Design review of a nanobody against a Sphingomonas nucleotidyltransferase

The target was a nucleotidyltransferase from Sphingomonas, with this sequence: MLTSDLRETLVMTVDAMRDAQDPWWVISSAAVALHGVTPIEVGDVDVLMSVVDARRLMDRLGVVPIEDGASPMFRSMLFGRWETPPLVVEIMAGV

The starting nanobody, numbered sequentially along its chain, was: QVQLVESGGGLVQAGGSLRLSCAASGFTFKNARFRWYRQAPGKEREWVAAISASKDLTYYADSVKGRFTISRDNAKNTVYLQMNSLKPEDTAVYYCNVVVQREGYYYPEYWGQGTQVTVSA

Backbone model:
Amino acid sequence: MLTSDLRETLVMTVDAMRDAQDPWWVISSAAVALHGVTPIEVGDVDVLMSVVDARRLMDRLGVVPIEDGASPMFRSMLFGRWETPPLVVEIMAGV
Amino acid sequence: QVQLVESGGGLVQAGGSLRLSCAASGFTFKNARFRWYRQAPGKEREWVAAISASKDLTYYADSVKGRFTISRDNAKNTVYLQMNSLKPEDTAVYYCNVVVQREGYYYPEYWGQGTQVTVSA
């Protein structure tokens, strides 16, 4: 069962992706929770998407992209944090 | 030091309205993301509404959509929650929450102490 914060964050994430032209994925612990694995603590939502879609999305959301400052998992990529939803949405692009 | 002070709570009859205020200090107000949460006795804290740092994009939980409005006044360093058509199930302590963008990929969040809203039938 998803927490209310995670559910609301995922709804906002899906809506935000409405204009995506390329495939995108929810990854890490949020993806595990969506497959019914419980109990699991989910503190953010991680999204992998194309660079073109990510740049468009971040501009629309007012998120400032970070280049080459990405998480340890995705070096040399576009990265952004969308902190408006109940849980932070980490946007990662370019691998 | 970051400080959030909520006010405007009280007792109101169902169908009434209240406006909550969250006075903020200790950070650059216009660059911050604000959220309202609420917690009723015996329930988990739940997200109610959010407003973005830029573009003043607003978001609402389904339970309050169309009844509540979040807004900000950058000149007064204050965030508001206008609550209309209140229902007994809106009874809760309402908390202001801020996420501040810092250097080095650091986005700490801070909480106010809350203000009680009680909606009687």

All structures and binding effects here are model predictions, and experiments might show something different.

The first mutant was R33->A, in the binder's CDR1, where the arginine had packed against target E83 and formed a salt bridge with it. The swap was predicted to leave the nanobody a stronger binder, and it became the working design. A33 touched target E83 and T84, while binder R35 traded a hydrogen bond to the E83 backbone for one to the P86 backbone. A small side chain may have let this target loop settle closer, outweighing the lost salt bridge.

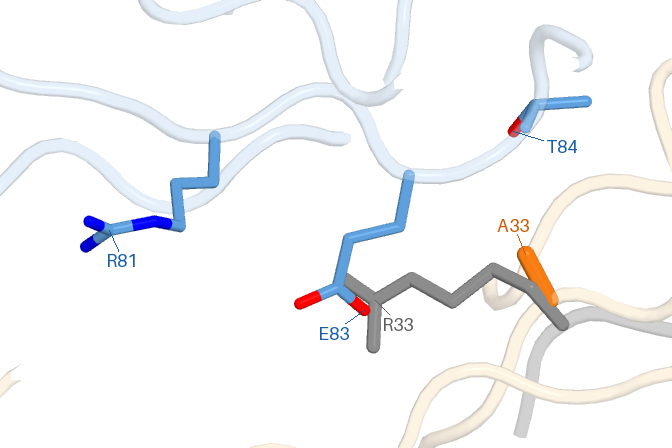
R33->A near target R81, E83 and T84, with the old side chain gray, the new one orange and target residues blue. These views use one predicted model apiece and draw its polar contacts as dashes; a bond that most other predictions lack is treated as absent in the text.

L57->E changed a CDR2 leucine that rested on target L61. The modelled grip loosened sharply, and the edit was dropped. No reliable binding pose emerged, probably because a charged carboxylate is a poor partner for a greasy leucine.

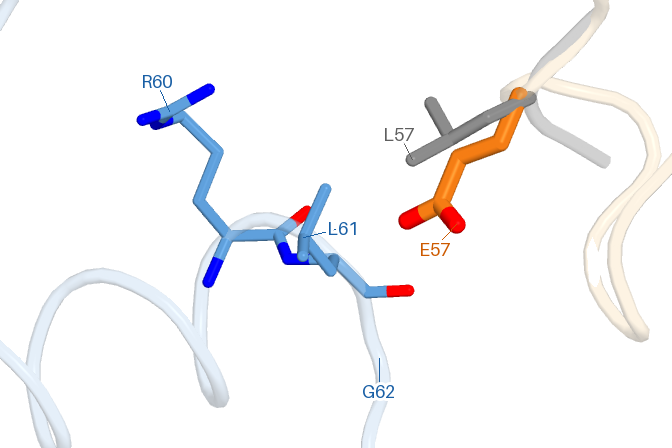
L57->E overlaid on the earlier pose, near target R60, L61 and G62.

Q101->G + Y107->R altered CDR3, where Q101 grazed target E83 and Y107 lay against target R81. Predicted binding held steady, and the working design stayed as it was. G101 made no lasting contact. R107 still packed on R81 and formed a salt bridge with E83, a gain that repulsion from the positive R81 may have cancelled.

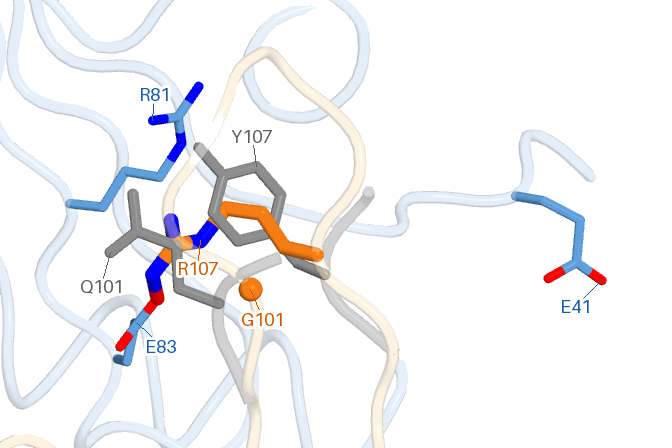
Q101->G + Y107->R near target E41, R81 and E83.

S52->L + Y105->L replaced residues with only glancing contacts, CDR2's S52 with target T84 and CDR3's Y105 with target R81. With both in place, computed binding fell steeply, and neither was kept. The model could not place the binder with confidence. Leucine may have been too bulky at 52, though the loss of the ring at 105 could also have contributed.

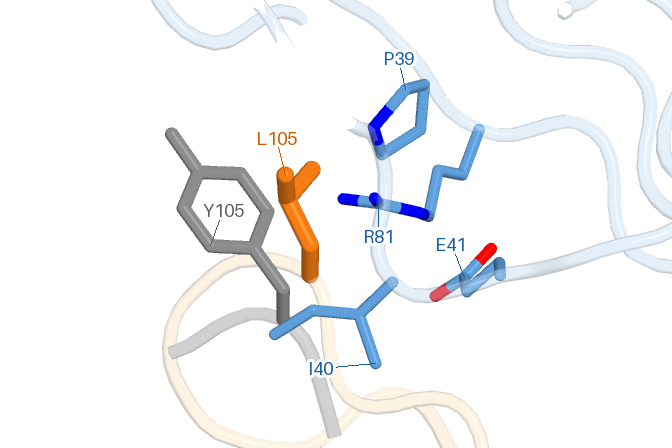
Y105->L overlaid on the earlier pose, near target P39, I40, E41 and R81.

A50->H + Y107->D changed a CDR2 alanine that sat against target T84, along with the tyrosine on target R81. The pair badly hurt predicted binding and was discarded, having given no dependable pose. Histidine could have crowded T84, or aspartate could have been repelled by the acidic target residues around R81.

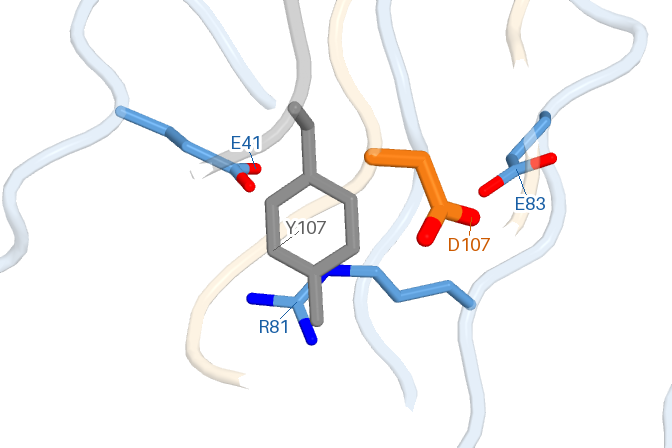
Y107->D overlaid on the earlier pose, near target E41, R81 and E83.

Y59->G + Y107->K removed a CDR2 ring that covered target M12, W82 and T84, and again replaced the tyrosine on R81. Computationally, this mutant bound far less well than the working design and was set aside. Its pose was uncertain. Since a positive residue had been tolerated at 107, stripping the cover from the hydrophobic M12 and W82 was the likelier cause.

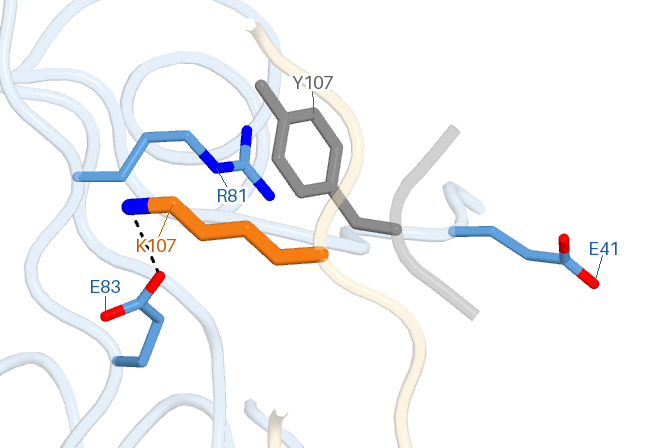
Y107->K near target E41, R81 and E83.

A50->T, on its own, enlarged the alanine facing target T84. It was predicted to make a much weaker binder and was not kept. No convincing complex formed. That even threonine had this effect suggested a snug site with room for little more than a methyl group, consistent with the histidine mutant.

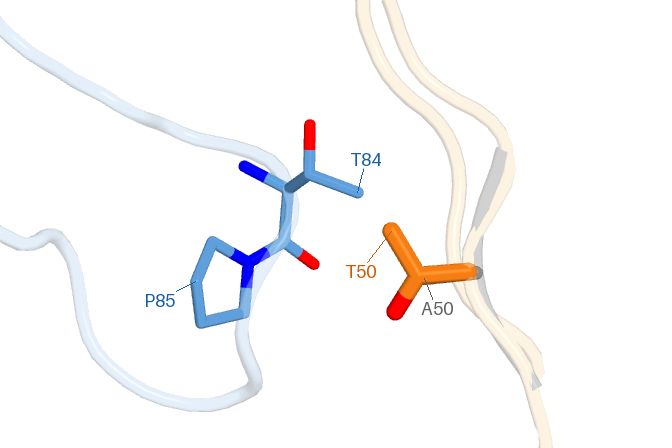
A50->T overlaid on the earlier pose, near target T84 and P85.

S52->H put a ring in place of the serine that brushed target T84. The predicted grip slackened greatly, so serine stayed. As with leucine here, the binder found no settled position. The serine's faint contact probably concealed a tight space that larger side chains could not enter.

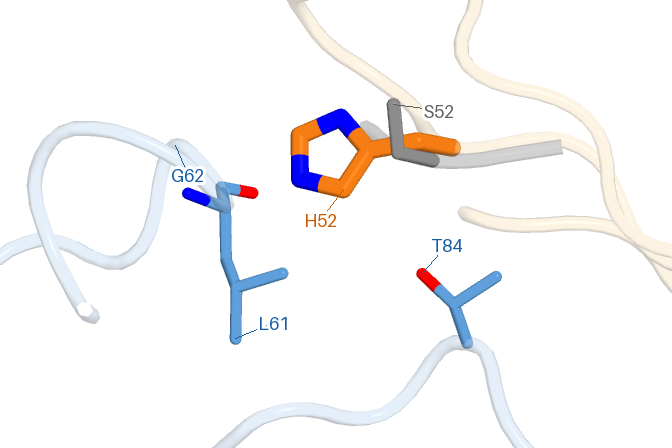
S52->H near target L61, G62 and T84.

K55->R + Q101->S came next. In CDR2, K55 hydrogen-bonded to the backbone of target D59 and packed on G62, while Q101 only skimmed target E83. Introducing the pair gave tighter predicted binding, and both edits entered the working design. R55 kept the lysine's contacts and added a salt bridge with D59, and S101 hydrogen-bonded to E83. Binder Y107 also gained hydrogen bonds to target D44 and E90. Arginine's reach and serine's compact hydroxyl could each have helped, but their effects were not separated.

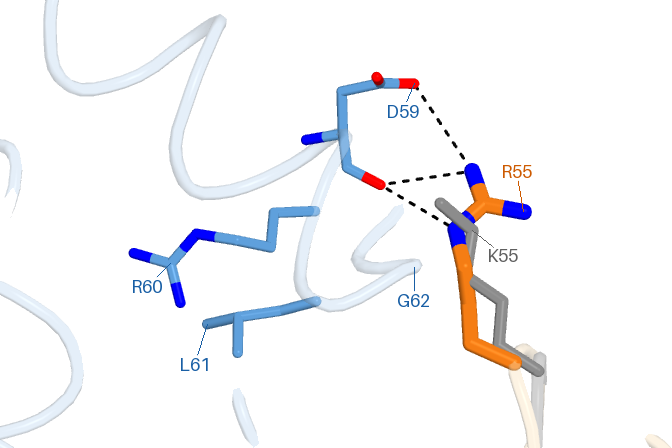
K55->R near target D59, R60, L61 and G62.

A33->V enlarged the alanine, which now rested on target T84. With valine in place, computed binding fell, and alanine was retained. V33 still touched T84, but binder R35 lost its bond to the P86 backbone, and binder Y107 lost its bond to D44 and its packing on V88. The branched side chain may have nudged the target away, fitting the earlier preference for alanine over arginine.

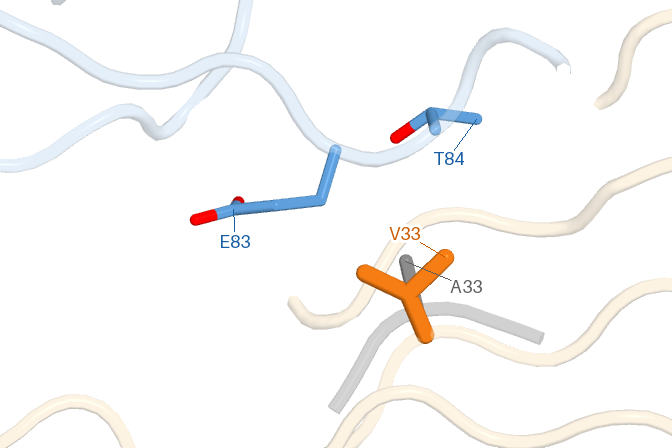
A33->V near target E83 and T84.

I51->F changed a CDR2 residue in marginal contact with target T84. The edit did heavy damage to predicted binding and was rejected. F51 touched T84 just as lightly, but binder A33 came off T84 and binder Y107 lost its bond to E90. The harm was probably indirect, since this position usually points into the nanobody core, where a larger ring could shift neighboring residues.

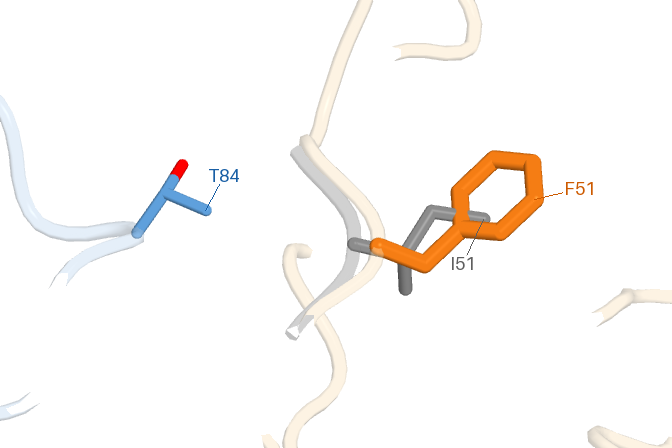
I51->F near target T84.

R35->L + S54->I replaced residues that hydrogen-bonded to the target backbone, CDR1's R35 at P85 and P86 and CDR2's S54 at G62. In the model, this mutant compared very poorly with the working design and went no further. It had no trustworthy pose. Neither hydrocarbon side chain can donate a hydrogen bond, so either edit could have removed an anchor.

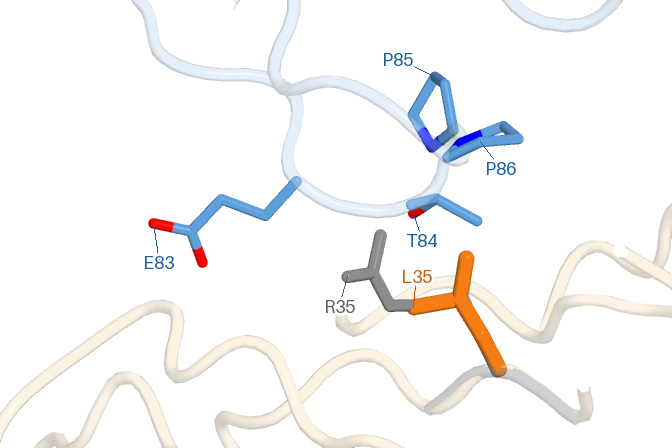
R35->L overlaid on the earlier pose, near target E83, T84, P85 and P86.

R35->F + I51->V exchanged the same backbone-binding arginine and trimmed the isoleucine at the edge of target T84. The result was a far weaker predicted binder, and both edits were left out. The complex could not be modelled with confidence. Phenylalanine offers backbone carbonyls no donor, which made it the likelier culprit, although V51 was never tested alone.

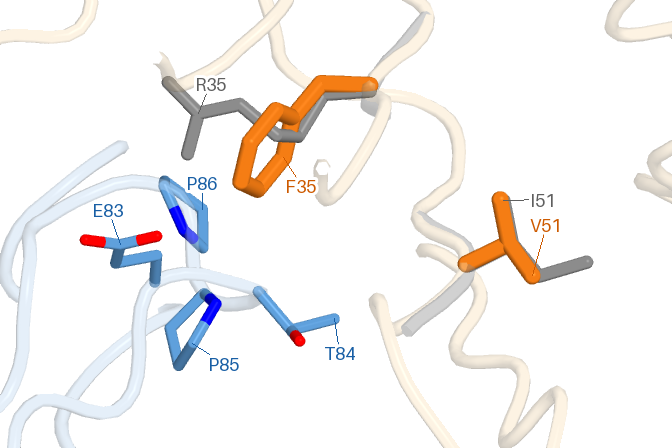
R35->F + I51->V overlaid on the earlier pose, near target E83, T84, P85 and P86.

Y107->L replaced a tyrosine that hydrogen-bonded to target D44 and E90 and packed on R81 and V88. The computed grip loosened markedly, and tyrosine remained. L107 preserved the packing but not the hydrogen bonds, and binder A33 slid from T84 to E83. Packing alone seemed insufficient here. A long side chain with a polar tip may suit this charged patch, which would also fit the earlier tolerance of arginine.

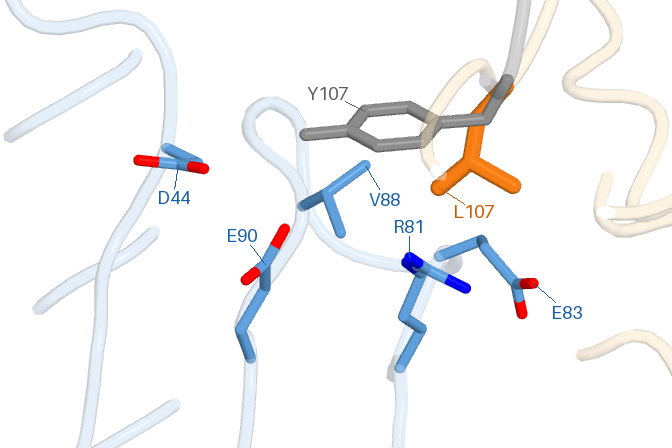
Y107->L near target D44, R81, E83, V88 and E90.

R35->Y + V99->E altered the arginine bound to the target's P85 and P86 backbone and a CDR3 valine lying against target E83. Predicted binding was much looser, and the pair was abandoned. No pose was well supported. Tyrosine may have been unable to reproduce arginine's bonds, and E99 would have brought a negative charge up against E83.

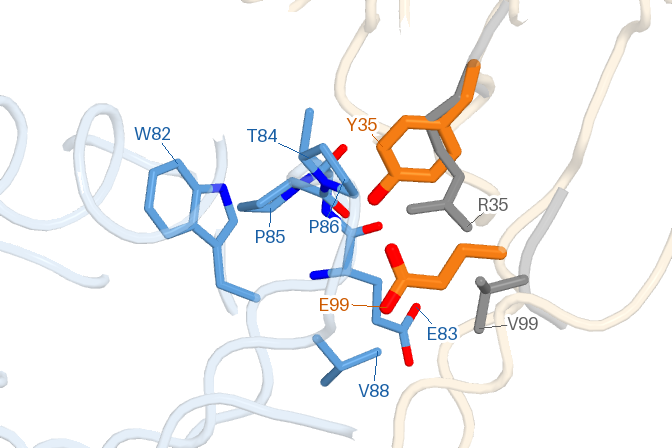
R35->Y + V99->E overlaid on the earlier pose, near target W82 through P86 and V88.

R35->I + S52->Y again changed the arginine on the P85 and P86 backbone, this time with the serine beside target T84. Modelled binding dropped steeply, leaving the working design unchanged. The binder's placement was unresolved. Isoleucine could not supply the backbone bonds, and bulk at 52 had already proved costly, so either might have been enough.

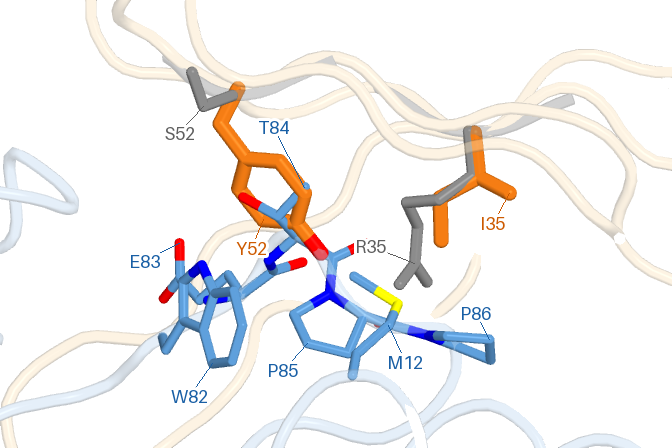
R35->I + S52->Y overlaid on the earlier pose, near target M12 and W82 through P86.

Y59->F removed only the hydroxyl from the ring covering target M12, W82 and T84. This severely hurt predicted binding and was not adopted. No credible pose remained. The contacts did not explain the loss, since the tyrosine had shown no hydrogen bond to the target, but an aromatic ring alone was evidently not enough in the model.

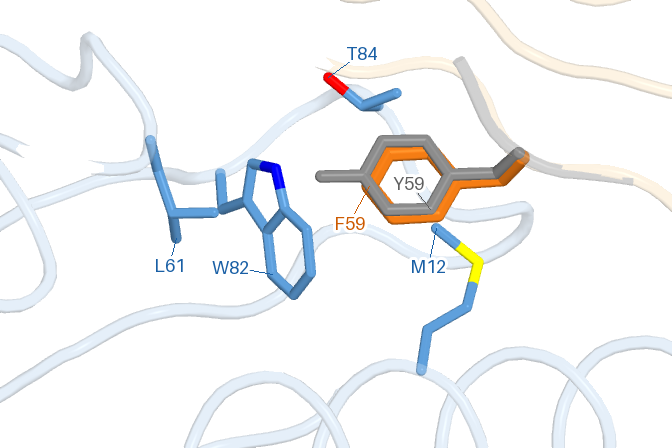
Y59->F overlaid on the earlier pose, near target M12, L61, W82 and T84.

R102->F + G104->R changed CDR3, where R102 had no stable target contact and G104 made a backbone hydrogen bond with target R81. Computationally, the mutant bound better than the working design and replaced it. R104 kept that bond and added packing on target F79, while F102 stayed clear of the target and binder S101 lost its bond to E83. Arginine can lie favorably against an aromatic ring, which may explain the gain, though an effect of F102 on the loop's shape could not be excluded.

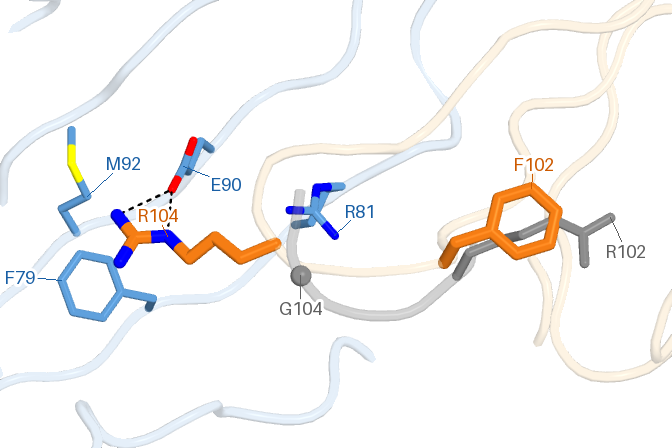
R102->F + G104->R near target F79, R81, E90 and M92.

R35->A + R55->Y removed the arginine on the target's P85 and P86 backbone and the one that bonded to D59 and packed on G62. The swap was expected to leave a much weaker binder and was not carried forward. The model gave no firm pose. Alanine could not make the backbone bonds and tyrosine could not make the salt bridge, so the blame could not be divided.

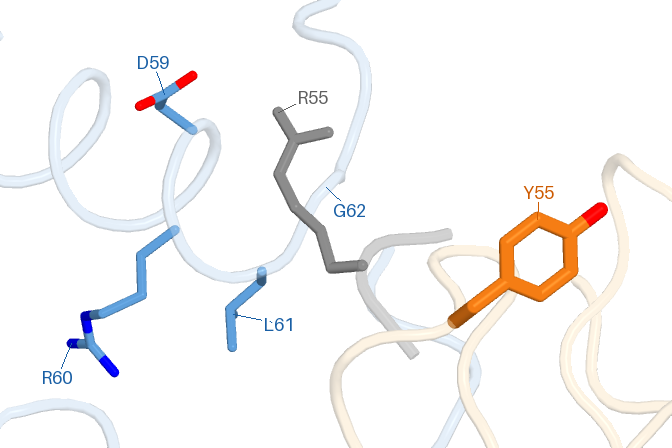
R55->Y overlaid on the earlier pose, near target D59, R60, L61 and G62.

The best design carried R33->A + K55->R + Q101->S + R102->F + G104->R. It had a confidently modelled interface and was predicted to bind far better than the starting nanobody. Its sequence was: QVQLVESGGGLVQAGGSLRLSCAASGFTFKNAAFRWYRQAPGKEREWVAAISASRDLTYYADSVKGRFTISRDNAKNTVYLQMNSLKPEDTAVYYCNVVVSFERYYYPEYWGQGTQVTVSA

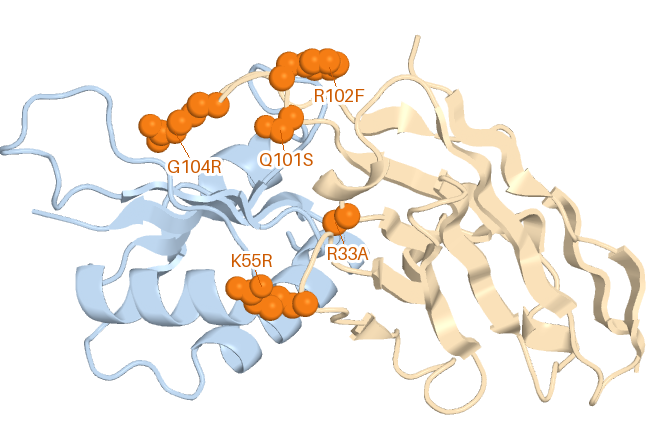
The whole final complex, with the target pale blue, the binder pale orange and side chains that differ from the start as orange spheres.

The predictions favored a close fit around the target's E83 to P86 loop, with small binder residues at 33, 50 and 52 and hydrogen-bond donors, R35 and Y37, facing its backbone. Every mutant lacking R35 fared badly, though each carried another edit. Binder W47, Y59 and L57 covered the largely hydrophobic surface of target M12, W82, P86 and L61. W47 and Y37 were never varied.

Near target D59 and G62, the models favored the hydroxyl of binder S54 and a long positive side chain at 55. In CDR3 they favored V99 against target E83 and V88, S101 bonded to R81 in the final model, R104 on F79, and tyrosine at 107 across R81 and V88. Support for 54, 55, 99, 101 and 104 came only from paired edits, and Y107's bonds to D44 and E90 were absent from the final model. The changes most clearly disfavored were added bulk at 33, 50, 51 or 52, a negative charge at 57, phenylalanine at 59 and leucine at 107.